# Mutations in a minibinder against a Sel1 repeat protein

The target is a Sel1 repeat family protein from Comamonadaceae.

Target sequence: MANEEIDVLWQINYKGVCFANGEFGPIDNRLALKYYLKAACAGYVESLWNAGSMLIEGEELVEAEPALGMLLIRMAADRFQTSACLYISRCYELGRFGLPLNPDLTKYWTCAAYKIERFEPVSDAAELELVRSYPLVKQFLSLADS

Starting binder sequence: MSEKDLKRLEKKLKEAKEALEKVSKDDTWIRAALILLINRIEKVIKNNEDSREVALAINFYNFVMRKFGGKPLKQ

All structures and binding effects described here are model predictions, and experiments might show something different.

## 1. W29K/F63K/F68V

Three aromatic binder residues change together. W29, in helix 2, hydrogen-bonds to the backbone of target L86 and rests against L86 and R90. In helix 3, F63 lies among target W49, S83, L86 and Y87, while F68 touches Y87.

The candidate is expected to be a much weaker binder than the starting design, and it has no reliable pose. Replacing rings with charged or smaller side chains probably strips away hydrophobic packing, though no single mutation can be blamed.

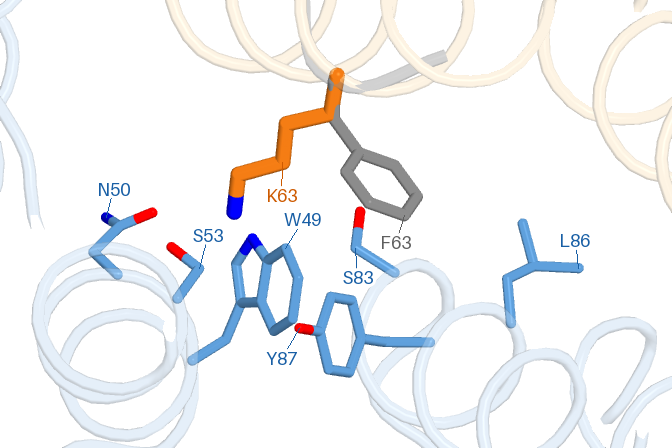
F63K, overlaid on the starting pose near target W49, L86 and Y87, with the old side chain gray, the new one orange and target residues blue. In every panel, a dashed line is a polar contact in that particular model; the discussion ignores those that don't recur across predictions.

## 2. I35E

Binder I35, in helix 2, only grazes target Y114. With glutamate here, the candidate is expected to be a stronger binder, and it becomes the parent, the best design so far and the basis for further mutations.

E35 touches Y114 just as lightly, so the contacts do not explain the gain. A polar side chain may simply suit this peripheral position.

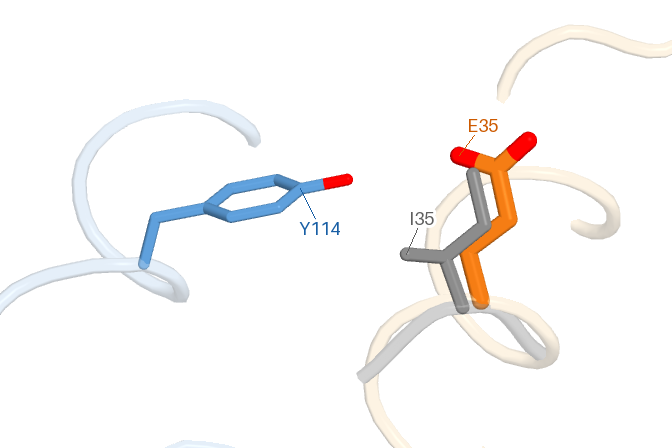
I35E beside target Y114.

## 3. L36Y/K74W

Binder L36, in helix 2, sits against target T82, L86, A113 and Y114, while K74, in a loop, brushes target R96. A far weaker binder is expected from this pair of mutations.

No dependable complex emerges. Tyrosine may be too bulky for the space that leucine fills, but the new tryptophan could also contribute.

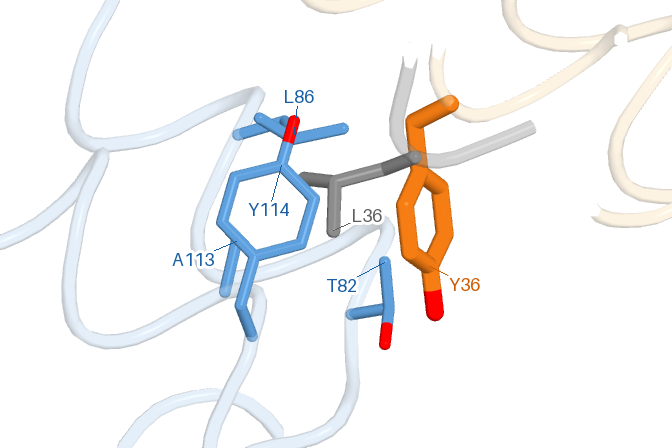
L36Y among target T82, L86, A113 and Y114.

## 4. L36V

The same leucine, lodged among target T82, L86, A113 and Y114, is now shortened to valine. This candidate is expected to be a much weaker binder than the parent.

Its placement on the target is uncertain. Valine is still hydrophobic but has one carbon fewer, which suggests that the site needs enough side-chain volume to fill it.

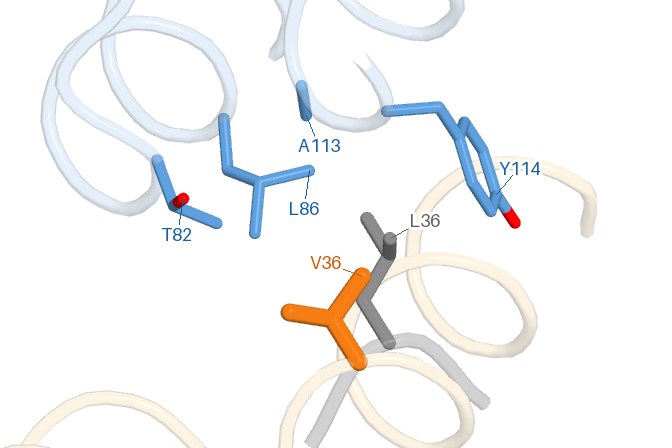
L36V with target T82, L86, A113 and Y114.

## 5. W29Y/F63L/R66Y

Binder W29 lies against target L86 and R90, and F63 against W49, S83, L86 and Y87. R66, in helix 3, has no lasting target contact. The expectation is a far weaker binder, with no trustworthy pose.

Tyrosine may not reproduce the hydrogen bond from tryptophan to the L86 backbone, and leucine lacks a flat ring. Their effects cannot be separated from each other or from R66Y.

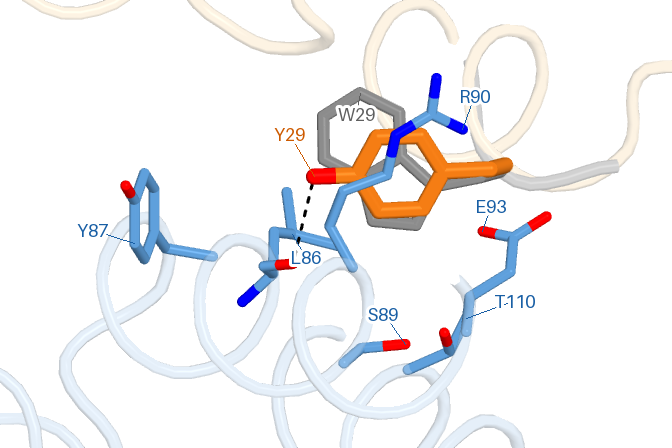
W29Y near target L86, R90 and E93.

## 6. F60L

In helix 3, binder F60 contacts target T82, S83 and L86. The leucine candidate is expected to be a weaker binder.

L60 keeps T82 and S83 but no longer reaches L86. The larger phenylalanine probably matters because it extends to this hydrophobic neighbor.

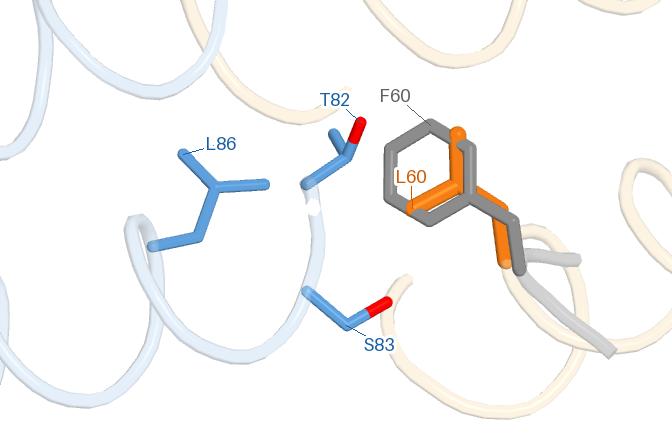
F60L beside target T82, S83 and L86.

## 7. F63L

This mutation alone removes the binder ring that sits among target W49, S83, L86 and Y87. It is expected to make a much weaker binder.

The candidate cannot be docked with any certainty. Hydrophobicity alone seems insufficient between the target's tryptophan and tyrosine, where a broad aromatic face can pack closely. F63L could therefore account for the loss in candidate 5.

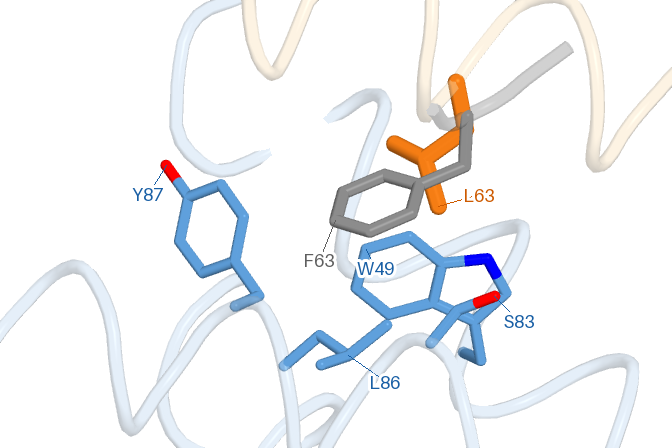
F63L among target W49, S83, L86 and Y87.

## 8. W29K/F60H/F63M

Binder W29, F60 and F63 all touch target L86, with W29 also meeting R90, F60 meeting T82 and S83, and F63 meeting W49, S83 and Y87. A much weaker binder is the expected result.

No credible pose is found. Lysine and histidine are more polar than the residues they replace, and methionine has no ring, so the hydrophobic cluster around L86 probably comes apart.

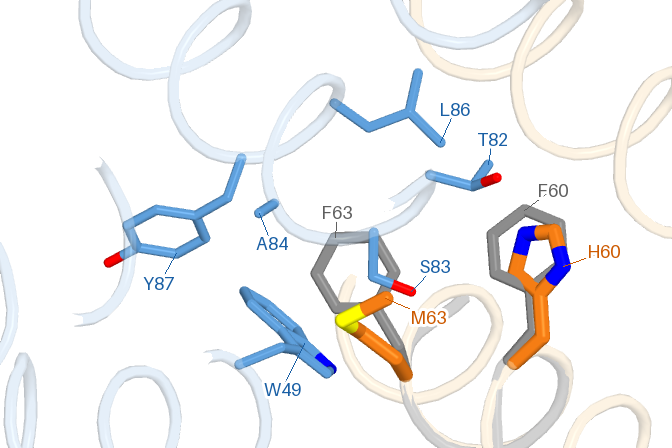
F63M and F60H, overlaid on the parent's pose near target W49, T82, L86 and Y87.

## 9. R40E/F63M/K67E

Binder R40, in helix 2, hydrogen-bonds to target T82 and forms a salt bridge with E117. K67, in helix 3, pairs with target E59, and F63 occupies the site by W49 and Y87. The candidate is expected to be a far weaker binder.

Its position is unresolved. The charge reversals would set glutamate against glutamate, but the loss of the F63 ring might suffice by itself.

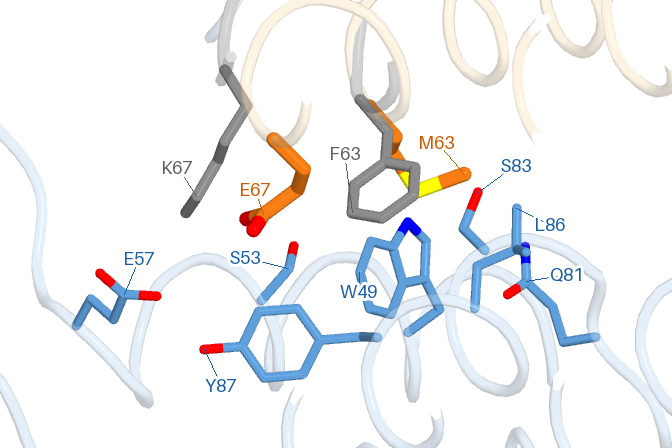
F63M and K67E, overlaid on the parent's pose near target W49, E57 and Y87.

## 10. D26E/A32K

Binder D26 lies in a loop without steady target contact, and A32, in helix 2, only skims target T110 and Y114 in this parent. Together the mutations are expected to give a stronger binder, and both pass into the new parent.

K32 now rests on T110, while E26 still makes no persistent contact. The long carbon chain of lysine plausibly adds packing that alanine cannot, although neither mutation is tested alone.

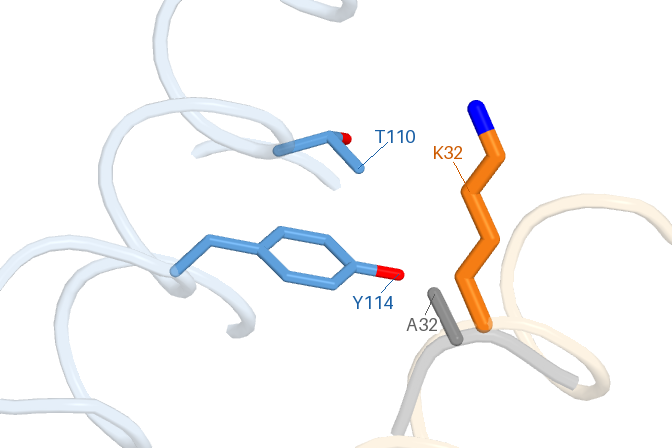
A32K beside target T110 and Y114.

## 11. R52N

Binder R52, in helix 3, forms a salt bridge with target D7 and lies against W10. With asparagine in its place, a far weaker binder is expected.

The complex has no well-defined arrangement. Asparagine is short and neutral, so it probably can neither pair with the aspartate nor cover the tryptophan ring as arginine does.

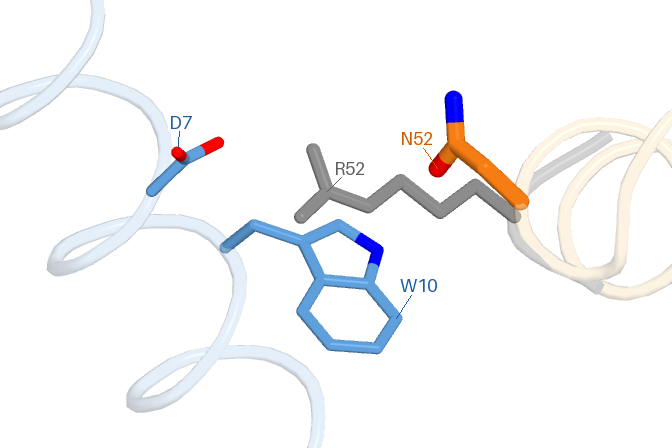
R52N, overlaid on the parent's pose near target D7 and W10.

## 12. W29F/R52H

Binder W29 contacts target R90 and L86, including the L86 backbone, while R52 engages D7 and W10. This candidate is expected to be a much weaker binder, and its pose is unreliable.

Phenylalanine keeps a ring but has no NH to donate a hydrogen bond. Histidine is shorter than arginine and mostly uncharged. Either change could be responsible.

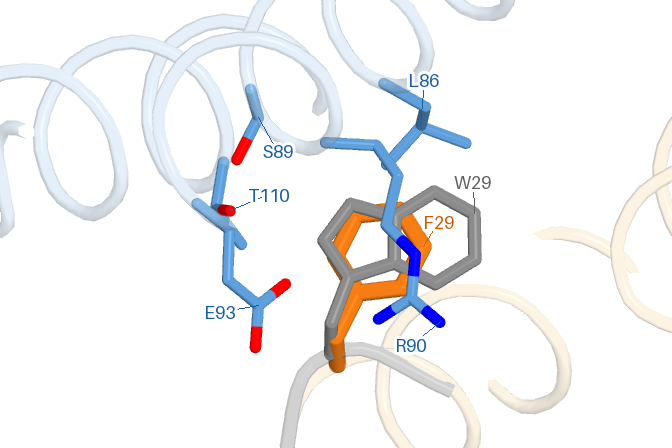
W29F near target L86, R90 and E93.

## 13. R52K/N59D

Alongside the change to binder R52, the partner of target D7 and W10, comes one to N59, which hydrogen-bonds from helix 3 to target E46 and N50. The pair is expected to yield a far weaker binder.

No convincing pose remains. Lysine keeps the positive charge but lacks the flat guanidinium group of arginine, while aspartate replaces a hydrogen-bond donor with a negative charge beside E46. The result therefore leaves open whether lysine alone would serve.

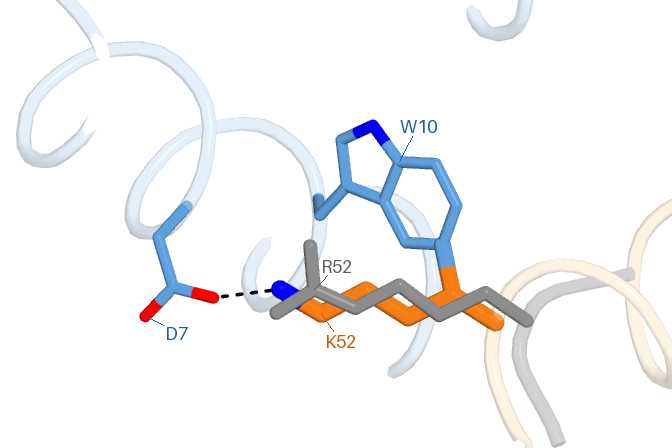
R52K beside target D7 and W10.

## 14. A33K/F63V

Binder A33, in helix 2, makes only glancing contact with target L86, whereas F63 nestles among W49, S83, L86 and Y87. The candidate is expected to be a much weaker binder than the parent.

It cannot be placed reliably. Valine is smaller even than the leucine of candidate 7 and probably leaves the site underfilled, while lysine may crowd L86.

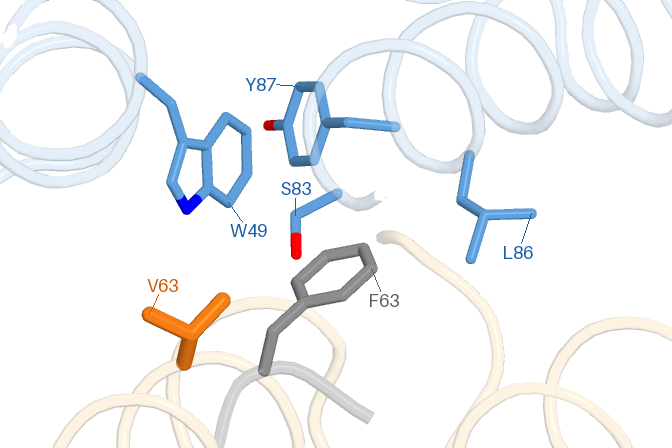
F63V among target W49, S83, L86 and Y87.

## 15. L36I/I41L/F68S

In this parent, binder L36 contacts target L86, A113 and Y114, and F68 lies against E57 and Y87. I41, in helix 2, has no regular target partner. The combination is expected to be a stronger binder and becomes the parent.

I36 retains L86 and Y114 but loses A113, and neither L41 nor S68 contacts the target steadily. Binder K67 shifts its salt bridge from target E59 to E57, perhaps using room vacated by the F68 ring. Isoleucine, unlike valine, preserves the volume of leucine, which may be why it is tolerated. The gain cannot be assigned to any one mutation.

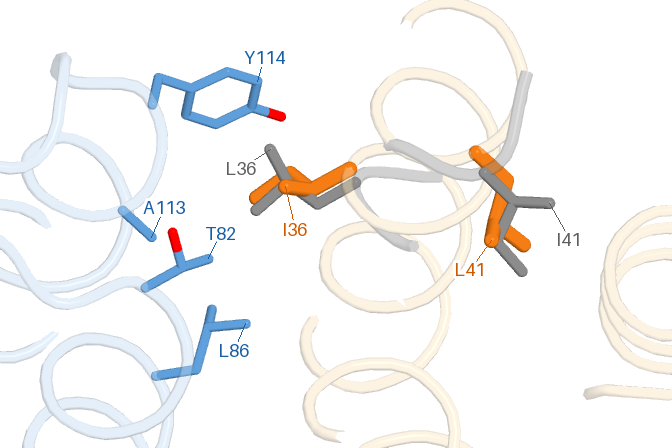
L36I and I41L, shown with target T82, L86, A113 and Y114.

## 16. F60L

Binder F60, still against target T82, S83 and L86, is replaced by leucine in the new parent. As in candidate 6, a weaker binder is expected.

L60 again loses L86. Elsewhere, binder I36 gains contact with target A113, but K67 loses its salt bridge to E57. The repeated result supports a need for the reach of phenylalanine.

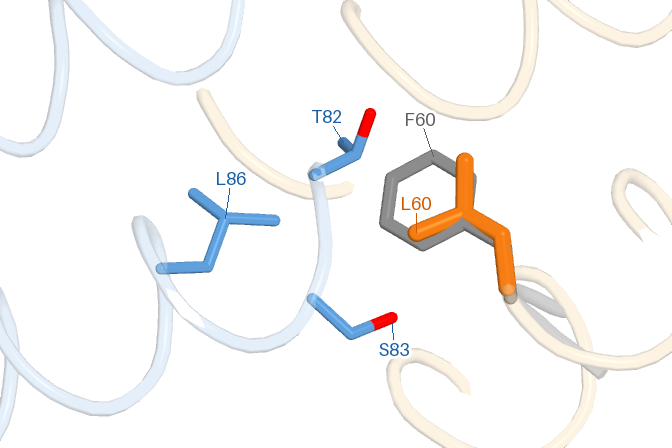
F60L with target T82, S83 and L86.

## 17. L56F/F60L

Binder L56, in helix 3, touches target E46, and F60 lies one turn along against T82, S83 and L86. With their side chains exchanged, the candidate is expected to bind about as well as the parent, which is retained.

L60 still misses L86, but F56 reaches target W10 and F119 as well as E46. Since F60L alone is unfavorable in this parent, the added aromatic packing probably offsets that loss.

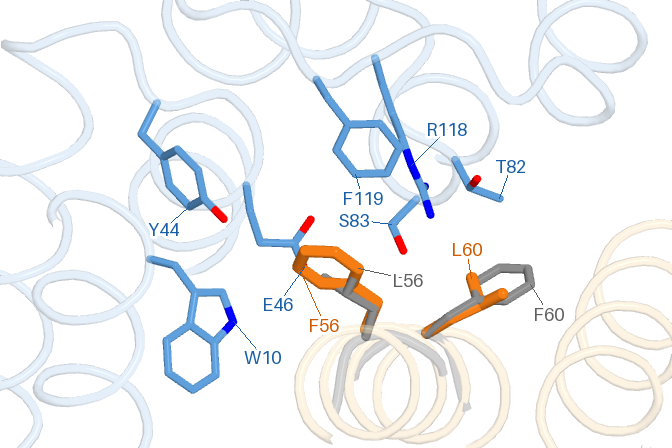
F60L and L56F near target W10, E46, T82, S83 and F119.

## 18. A55D/L56F

Binder A55, in helix 3, has no stable target contact in the parent, and its neighbor L56 rests on target E46. This candidate is expected to be a far weaker binder.

It adopts a different pose, with F56 against target Y134 and D55 lacking a steady partner. F56 is accommodated in candidate 17, so suspicion falls on the new negative charge near an acidic part of the target. However, F56 might also fit poorly when the F60 ring is present.

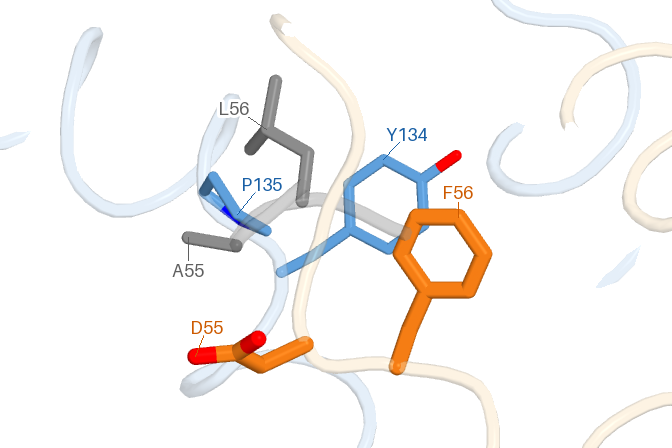
L56F and A55D near target Y134 and P135, with the parent overlaid on the candidate's pose.

## The best design and what the target wants

Candidate 15 is the best overall, carrying D26E/A32K/I35E/L36I/I41L/F68S. It is expected to be a much stronger binder than the starting design, and its predicted interface is well defined.

Final binder sequence: MSEKDLKRLEKKLKEAKEALEKVSKEDTWIRKALEILINRLEKVIKNNEDSREVALAINFYNFVMRKSGGKPLKQ

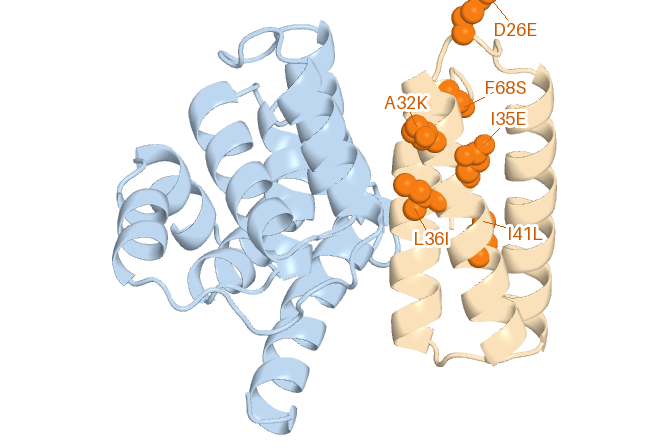
The whole final complex, with the target pale blue, the binder pale orange and side chains that differ from the start as orange spheres.

The predictions favor a hydrophobic cluster around target L86. The binder supplies phenylalanine at 63 against W49 and Y87, phenylalanine at 60 across T82, S83 and L86, and leucine or isoleucine at 36 against Y114. W29 completes the cluster and hydrogen-bonds to the L86 backbone, although it is only ever replaced alongside other mutations.

Around this core, they favor positive charges and hydrogen-bond donors facing the target's acidic residues. Binder R52, against D7 and W10, has the clearest support. In the final model, binder R40 also pairs with target E117, R66 with E59 and K67 with E57, despite the nearby positive charge of target R96. Binder N59 hydrogen-bonds to E46 and N50, and Q75 to N21.

The edges offer more freedom. Glutamate is favored at binder position 35, while lysine at 32 and serine at 68 appear in favorable combinations. The predictions argue against shrinking the side chains at 36, 60 or 63 and against removing the arginine at 52. More tentatively, they also discourage acidic residues at 40, 55, 59 and 67, which could be repelled by the target's own negative charges.